# Fitting a minibinder to a charged surface on an AraC-type protein

How can a small helical binder grip a surface where greasy side chains lie among positive and negative charges? It must cover the nonpolar patches while finding partners for the polar groups around them. That is the problem posed by this site on an AraC-type DNA-binding protein from Dyadobacter. Every structure and outcome here is a prediction, with no binding measurements behind it.

Target sequence: MKQSIHKHEDLLQVFGHGGQAVTGGFSVELNSVVRKKDFASEHFRSDYIIICMITSGNMTMGINFKKYNVPVNGFILAPPNALKQFIQASEDATVSVISFTGDFLNGIGISNLKTELFEYFSTRFLPFWQLDQQAADMVLKLMGELKTRYLGADDHPYGKELLNIAFQTFLYEIAALSRIYSEPVSNYVSRKENLVMEFIQLVQKHFRTQRMVNAYAGHLSVTAKYLTETVKEITGKNAGEMIDDVVMLEAKYLLNDPALNISQIADMLNFNDQSLFGKFFKRHTGLSPRDYRNLL

Starting binder: MKALFELFIEQLKNSDNPETDYELIKMDGQDAYDEAMDEAENSGDDAEELKKEIDEIFIDFMLELEDVFAEQIKKLAKKKKQ

Structure prediction before any mutation:
């Protein structure tokens, strides 16, 4: 079984070896070869933000079940709560990638509110921008500066402050590009596809307390039958399966935290008891929660 | 599969512990659906039509199961008030 890439450390194995994190939760790789065989075909959610630019070839990513084929100078913003899938990459694909957690930003003095802004924009706007060459060159230059400041942070008398400034510069320049390049996701999807995307976003927000398809259908002002038929048509899965998939992704995430015992995880996911959670988890993975944890 | 799903609905209606039984029945229903879809895939010429029929039956089952569950939870809430 391929290891989940829910934790930031797991992502470092996918994009290279040089993420040289001084204090975990940050990685920068420039012009790295995409290692196709290290990608799982499974969807994942994560505790980190991914910002990626294609520097040669092309790559196909799924974000909330929508596929994006991204060529050279394609820029991708993938927030932690989006359902992500690495689908394929050309043989000559290279990427420059930055990934970071909200904890990392907080540790260098940048508010976690910026992480929440990334999530907001990534659910309402296309996560993909085709940059012109001038914009792409500027983004790559800023990524290079971030790498320099990160790698030298402990050696410079003002290293933490300079890293903070480099991050703020990068984030403000990305925000400026968003005013030029952002397009509402609704302009590129059918009405049915938009309904399914809205459903998935509501599930991601409420799945811990709301498991009933009827409740989501009510929120979306459609019948439950229309909702589940539309979800099945667009995704190949019924609406209940989609909810269960999100619960499963969270379960896998929580199992990576050694401070949580299995009973606590069952409780956090609103299963009546550990036995029911265990059966649910084993149905989806073939492993008990304890056995899954032991393989991590 | 339709007859099995009718039995599952009755099982939930008669359950002493509907919160647990609802989740178990969902899992059993999904397993039955997955098996029926596998059999339909291997049935040759009529596979697509059989899959559509299986999907319709399963959708109706799951929605009915939710409705029955909601009613059983209301029964529990009434008993607590008494």
């Amino acid at each position: 079984m391929k290891q989940s890439i829910h934790k930031h450390e797991d992502l470092l194995q996918v994009f290279g070896h040089g993420g040289q994190a001084v204090t975990g939760g940050f990685s920068v790789e420039l012009n790295s070869v995409v290692r196709k065989k290290d990608f799982a075909s499974e969807h994942f959610r994560s505790d980190y933000i991914i910002i990626c630019m294609i520097t040669s070839g092309n790559m196909t990513m799924g974000i909330n079940f929508k596929k994006y084929n991204v060529p050279v100078n394609g820029f991708i913003l993938a927030p932690p709560n989006a359902l992500k899938q690495f689908i394929q990459a050309s043989e000559d694909a290279t990427v420059s990638v930055i990934s970071f957690t909200g904890d990392f930003l907080n540790g260098i003095g940048i508010s976690n509110l910026k992480t929440e802004l990334f999530e907001y924009f990534s659910t309402r706007f296309l996560p993909f921008w085709q940059l012109d060459q001038q914009a792409a060159d500027m983004v790559l230059k800023l990524m290079g500066e971030l790498k320099t400041r990160y790698l030298g942070a402990d050696d410079h008398p003002y290293g933490k402050e300079l890293l903070n400034i480099a991050f703020q510069t990068f984030l403000y320049e990305i925000a400026a590009l968003s005013r030029i390049y952002s397009e509402p996701v609704s302009n590129y999807v059918s009405r049915k596809e938009n309904l399914v995307m809205e459903f998935i976003q509501l599930v991601q927000k409420h799945f811990r307390t709301q498991r009933m398809v009827n409740a989501y259908a009510g929120h979306l002002s459609v019948t439950a039958k229309y909702l589940t038929e539309t979800v099945k048509e667009i995704t190949g899965k019924n609406a209940g399966e989609m909810i269960d998939d999100v619960v499963m992704l969270e379960a896998k995430y929580l199992l990576n935290d050694p401070a949580l015992n299995i009973s606590q995880i069952a409780d956090m996911l609103n299963f009546n008891d550990q036995s029911l959670f265990g059966k649910f988890f084993k149905r989806h993975t073939g492993l008990s929660p304890r056995d899954y944890r032991n393989l991590l | 599969m339709k007859a099995l799903f009718e039995l599952f609905i009755e099982q939930l209606k008669n359950s002493d512990n509907p919160e647990t039984d609802y989740e178990l029945i969902k899992m059993d229903g999904q397993d039955a659906y997955d098996e029926a879809m596998d059999e339909a895939e291997n049935s040759g010429d009529d596979a697509e039509e059989l899959k559509k029929e299986i999907d319709e039956i399963f959708i109706d089952f799951m929605l009915e199961l939710e409705d029955v569950f909601a009613e059983q939870i209301k029964k529990l809430a009434k008993k607590k008030k008494q």

The binder has 82 residues and meets the target with its second and third helices. Residues numbered above 200 belong to the target. Each design makes its swaps in the baseline, the best binder so far.

## Design 1: Met27Val

Is predicted binding gained or reduced with Met27Val?

Result: Reduced, by a lot. Met27, in the second helix, rests against the target's Lys279, Phe280 and Arg283, and the valine variant cannot be placed reliably. Short, branched valine probably fails to reach this patch, and it also suits a helix less well.

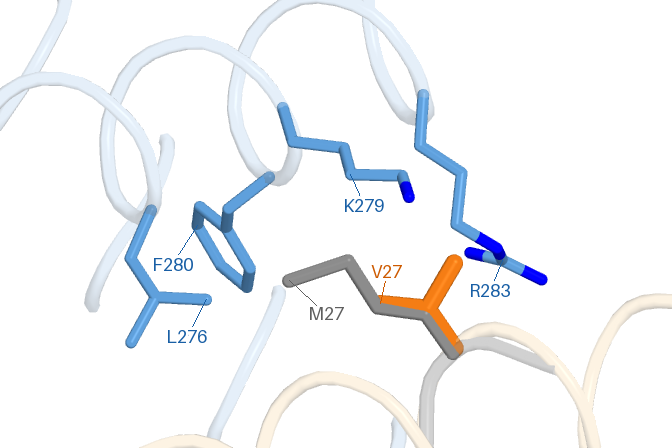
Met27Val overlaid on the earlier pose near Leu276, Lys279, Phe280 and Arg283, with the old side chain gray, the new one orange and target residues blue. Throughout, dashed lines are the polar contacts of just the one model drawn; a bond that most other predictions lack is treated as absent in the text.

## Design 2: Tyr22Glu + Lys26Glu + Asp31Glu + Asp67Pro

Would these swaps be expected to raise or lower binding relative to the baseline?

Result: Lower it sharply, most likely. No dependable pose emerges. Glu22 puts charge where tyrosine covers Met212, Glu26 turns a salt bridge with Asp244 into potential repulsion, and Glu31 lengthens a partner of Arg283. Proline may distort the third helix where Asp67 bonds to Asn214. Any of these could contribute.

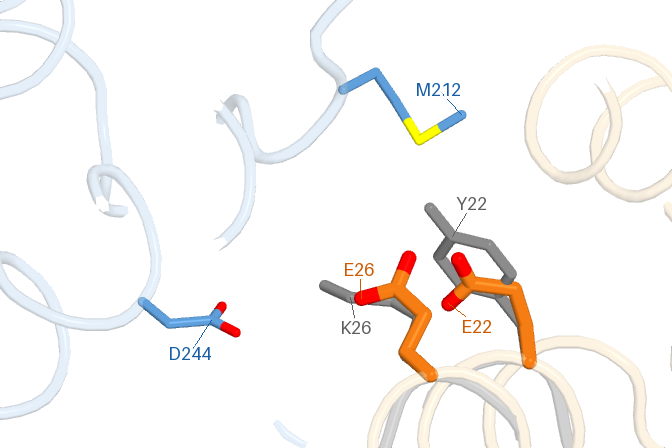
Lys26Glu and Tyr22Glu overlaid on the earlier pose, with Met212 and Asp244.

## Design 3: Tyr22Phe + Glu56Arg + Glu66Asp + Phe69Ile

Does this variant show enhanced predicted affinity?

Result: No, diminished. Phe22 and Ile69 still touch Met212, but Arg56 gives up the salt bridge to Lys225. The shorter Asp66 keeps its hydrogen bond to the Val213 backbone while losing those to Asn214. A new Glu23 salt bridge with Arg211 apparently does not compensate.

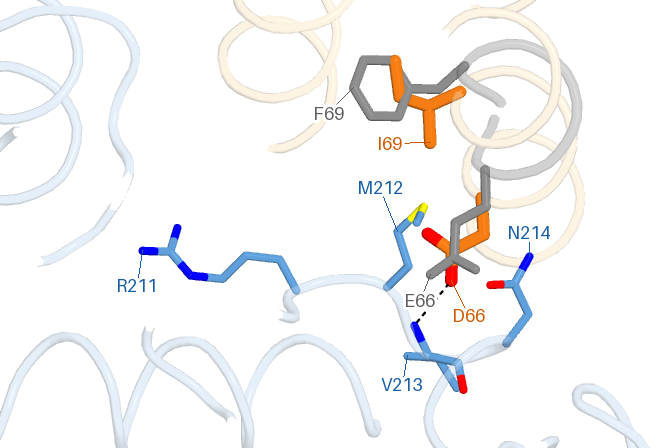
Glu66Asp and Phe69Ile beside Arg211, Met212, Val213 and Asn214.

## Design 4: Gln30Glu

Does Gln30Glu loosen the binder's modelled hold on the target?

Result: No, the hold becomes firmer. Position 30, in the second helix, trades a hydrogen bond to Glu241 for a salt bridge and backbone hydrogen bond with Arg283. The binder's Asp34 also stops crowding the like-charged Glu241. These gains seem to outweigh placing an acid near Asp244, and Glu30 joins the baseline.

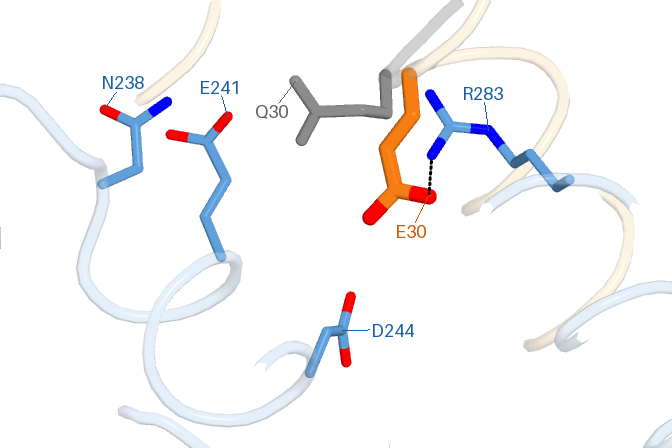
Gln30Glu among Asn238, Glu241, Asp244 and Arg283.

## Design 5: Glu19Pro + Glu23Gln + Asp31Glu + Asp60Glu

Do these swaps improve complementarity at the interface?

Result: No, predicted binding worsens. Gln23 adds hydrogen bonds to the target backbone at Asn270 and Asn272, and Glu60 still pairs with Lys225. However, Pro19 loses the backbone bond to Asn272, Glu31 only grazes Arg283 where aspartate forms a salt bridge, and Tyr22 leaves Met212. The second helix may be seated less snugly.

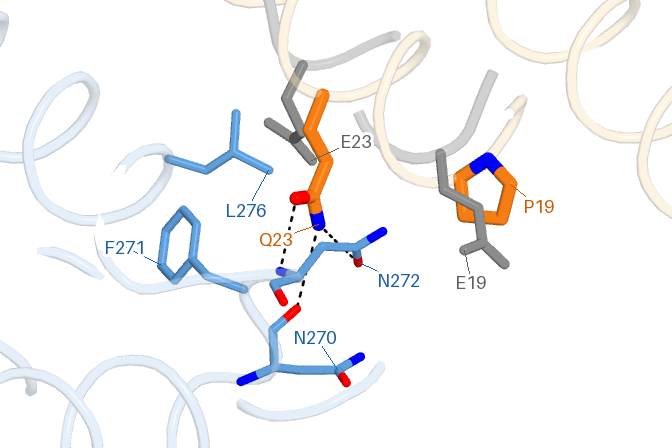
Glu23Gln and Glu19Pro near Asn270, Phe271, Asn272 and Leu276.

## Design 6: Glu19Gln

Is binding predicted to be gained or reduced with Glu19Gln?

Result: Neither; it is about unchanged. Both residues make a backbone hydrogen bond with Asn272, suggesting that the charge here matters little. The baseline keeps Glu19.

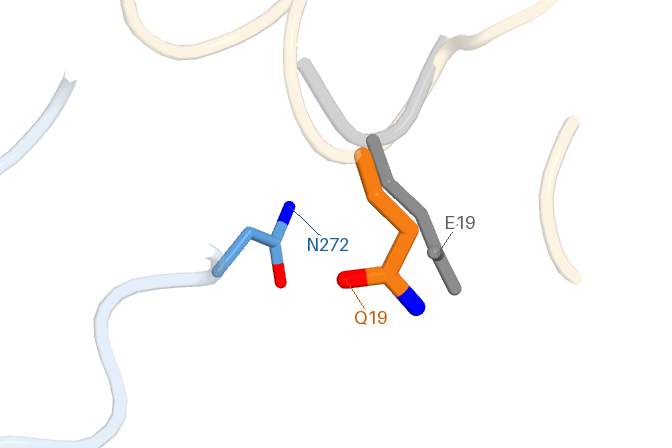
Glu19Gln beside the target's Asn272.

## Design 7: Lys26Arg

Would Lys26Arg be expected to raise or lower binding?

Result: Neither; it would likely stay much the same. Arginine preserves the positive charge and the salt bridge to Asp244, so either base seems to serve. The baseline keeps Lys26.

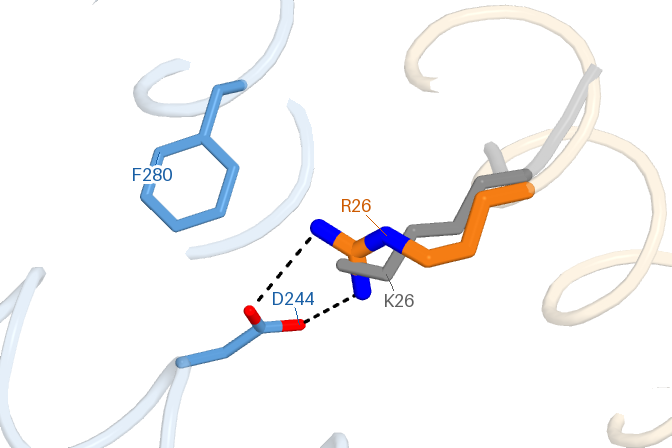
Lys26Arg with Asp244 and Phe280.

## Design 8: Leu24Phe + Asp60Thr + Leu63Ile + Phe69Tyr

Is computed affinity enhanced over the baseline in this variant?

Result: No, diminished. Phe24 and Tyr69 retain their predecessors' contacts. In the third helix, neutral Thr60 drops the salt bridge to Lys225, and Ile63 stays against Ala224 and Lys225 but loses Val213. Those losses are plausible causes, though neither is tested alone.

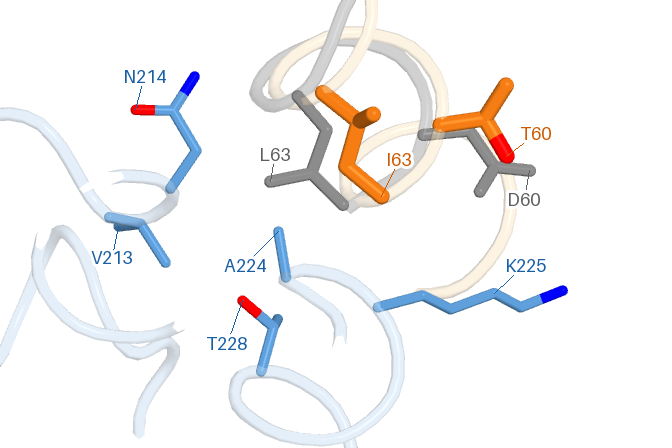
Leu63Ile and Asp60Thr facing Val213, Asn214, Ala224, Lys225 and Thr228.

## Design 9: Glu19Val

Does Glu19Val weaken the predicted hold on the target?

Result: No, the hold is essentially unaffected. Valine leans on Asn272 in place of the backbone hydrogen bond, so this position appears to accept a nonpolar side chain too. The swap is not kept.

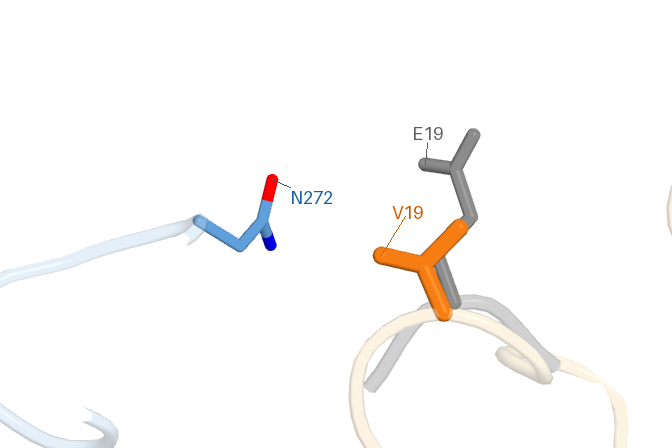
Glu19Val next to Asn272.

## Design 10: Glu23Tyr

Does Glu23Tyr improve the fit to the target?

Result: No, modelled binding is about the same. The ring lies against Leu276, as glutamate does, and finds no new partner. The baseline keeps Glu23.

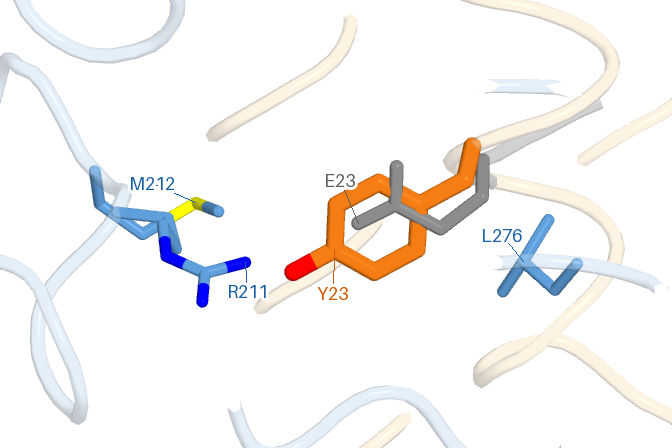
Glu23Tyr with Arg211, Met212 and Leu276.

## Design 11: Lys26Tyr + Asp55Gln + Ile59Gln + Leu63Gly

Do these swaps bring a gain or a reduction in predicted binding?

Result: A large reduction. The binder has no trustworthy placement. The swaps remove the charges that pair with Asp244 and Lys232, put a polar group where Ile59 meets Thr228, and strip away the leucine covering Val213, Ala224 and Lys225. Glycine may also destabilize the helix.

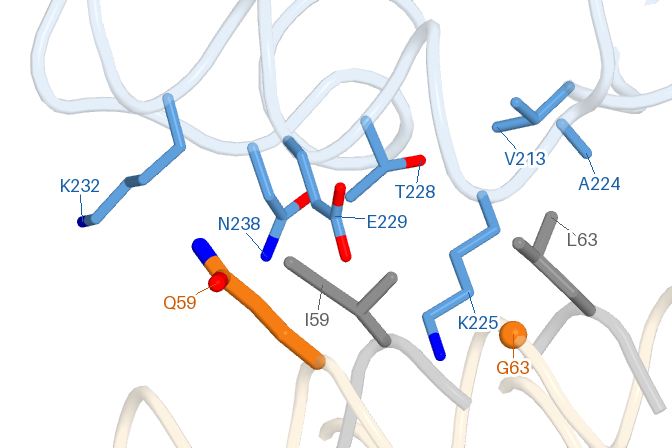
Leu63Gly and Ile59Gln overlaid on the earlier pose, near Val213, Ala224, Lys225 and Thr228.

## Design 12: Tyr22Val + Glu23Lys + Asp60Glu + Glu66Asp

Relative to the baseline, should this set raise or lower binding?

Result: Lower it greatly, most likely. Yet Val22 still touches Met212, Lys23 gains a hydrogen bond to Asn272, and Glu60 pairs with Lys225. Asp66 keeps its bonds to the target backbone but loses packing against Val213 and the bond to Asn214's side chain. Shrinking positions 22 and 66 may hurt, but the contacts do not explain so large a drop.

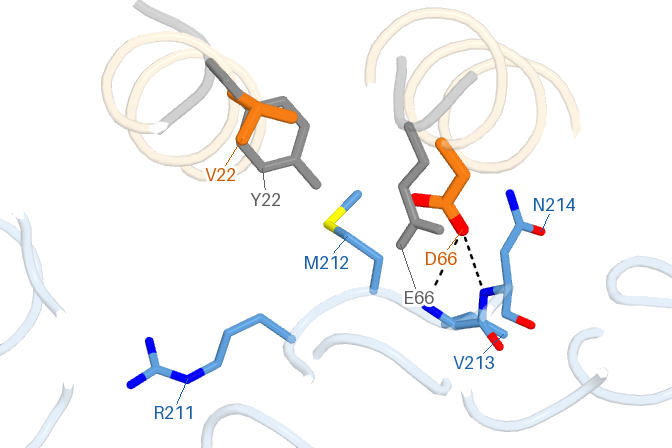
Glu66Asp and Tyr22Val beside Arg211, Met212, Val213 and Asn214.

## Design 13: Glu19Gln + Glu23Tyr + Met27Trp + Asp67Asn

Does this variant have higher predicted affinity than the baseline?

Result: Yes, enhanced. Trp27 covers methionine's patch of Lys279, Phe280 and Arg283, extends to Leu276, and adds a backbone hydrogen bond with Arg283. Tyr23 bonds to Arg211, Gln19 rests on Asn272, and Asn67 keeps the bond to Asn214, while Leu24 loses its contacts.

Gln19 and Tyr23 each make little difference alone, so the broad tryptophan ring is a reasonable but unproven source of the gain. All four swaps enter the baseline.

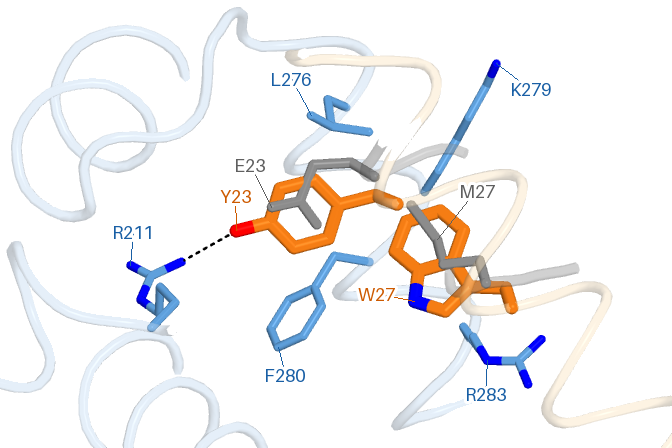
Met27Trp and Glu23Tyr with Arg211, Leu276, Lys279, Phe280 and Arg283.

## Design 14: Tyr22His + Tyr23Phe + Tyr33Met + Glu66Met

Do these swaps reduce how well the binder is expected to hold on?

Result: Yes, the hold is greatly reduced. No pose is convincing. Phe23 and Met33 lack the hydroxyls that bond to Arg211 and Lys232, and His22 offers Met212 a smaller, more polar ring. Met66 cannot reproduce glutamate's hydrogen bonds to Val213 and Asn214. The blame may be shared.

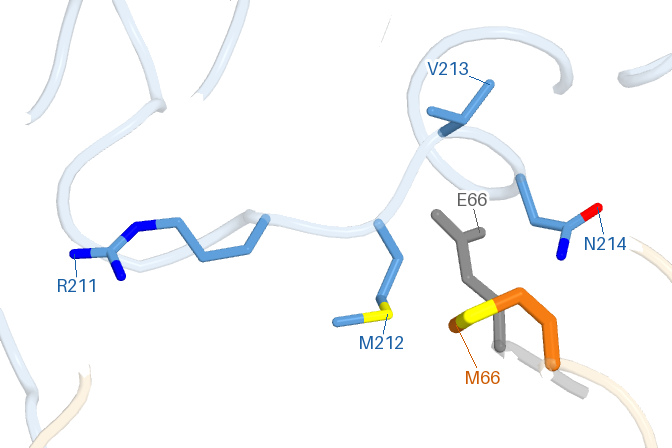
Glu66Met overlaid on the earlier pose, by Arg211, Met212, Val213 and Asn214.

## Design 15: Gln19Glu + Tyr23Glu + Glu66Gln + Phe69Gly

Does this combination improve complementarity with the target?

Result: No, computed binding worsens considerably. Glu19 only brushes Asn272, Glu23 lacks tyrosine's bond to Arg211, and Gln66 keeps the bonds to the target backbone but misses Asn214's side chain. Gly69 abandons Met212, and Leu63 slips off Val213. Thinner cover around Met212 and Val213 is one likely cost.

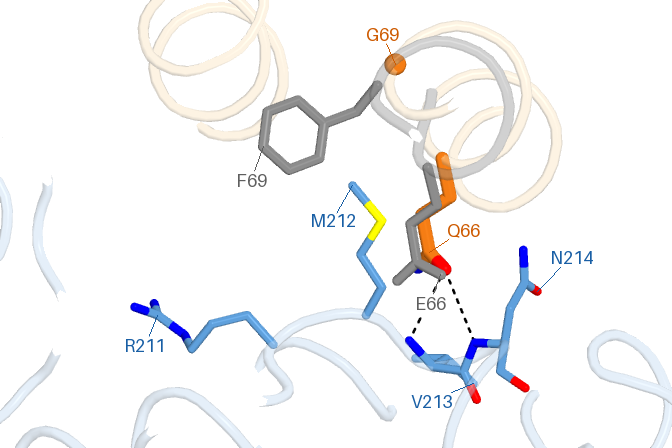
Glu66Gln and Phe69Gly near Arg211, Met212, Val213 and Asn214.

## Design 16: Ala3Glu + Lys26Arg + Glu56Ser + Met62Tyr

Is predicted binding gained or reduced with these swaps?

Result: Gained. Met62, in the third helix, has no lasting target contact, whereas Tyr62 settles against Gly240, whose lack of a side chain may leave room for a ring. Arg26 keeps the Asp244 salt bridge, Ser56 skims Lys225, and Glu3, in the first helix, stays off the interface. Tyr23 now reaches Phe280, while Trp27 leaves Leu276. The new packing may explain the gain, though no swap can be credited alone. All four are kept.

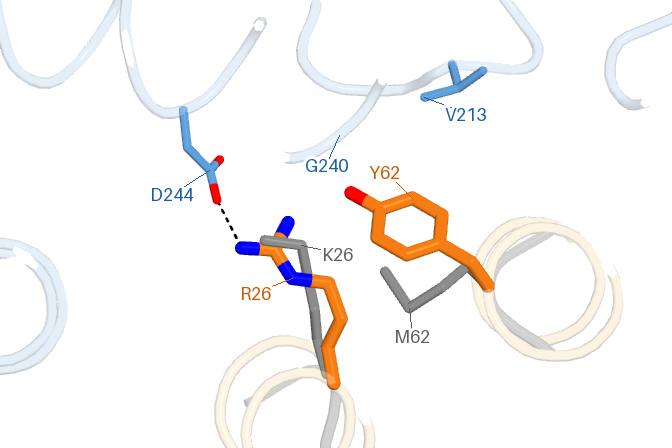
Lys26Arg and Met62Tyr with Val213, Gly240 and Asp244.

## What does this target want from a binder?

Design 16 is the best overall, carrying forward the swaps of designs 4 and 13. It is predicted to bind far better than the starting binder, with a confidently modelled interface.

Final binder: MKELFELFIEQLKNSDNPQTDYYLIRWDGEDAYDEAMDEAENSGDDAEELKKEIDSIFIDFYLELENVFAEQIKKLAKKKKQ

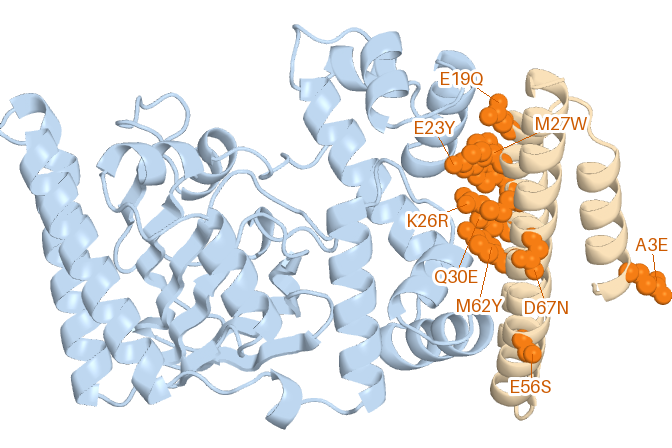
The final complex, with the target pale blue, the binder pale orange and side chains that differ from the start as orange spheres.

In the second helix, the predictions favor a large side chain at 27 against Lys279, Phe280 and Arg283, with Tyr23 alongside on Phe271, Leu276 and Phe280. They favor Glu30 and Asp31 for Arg283, and lysine or arginine at 26 for Asp244. Position 19 tolerates glutamate, glutamine or valine.

In the third helix, the favored arrangement has nonpolar Ile59 and Leu63 over the stretch from Ala224 to Glu229, Asp60 paired with Lys225, and Tyr62 against Gly240. Glu66 bonds to Val213 and Asn214, while Phe69 joins Tyr22 in covering Met212. Every design that alters 22, 66 or 69 fares worse, although always with other swaps present.

The clearest predicted thing to avoid is valine at 27. More tentatively, the predictions argue against proline or glycine in the contacting helices, removing the positive charge at 26, and shortening or neutralizing Glu66.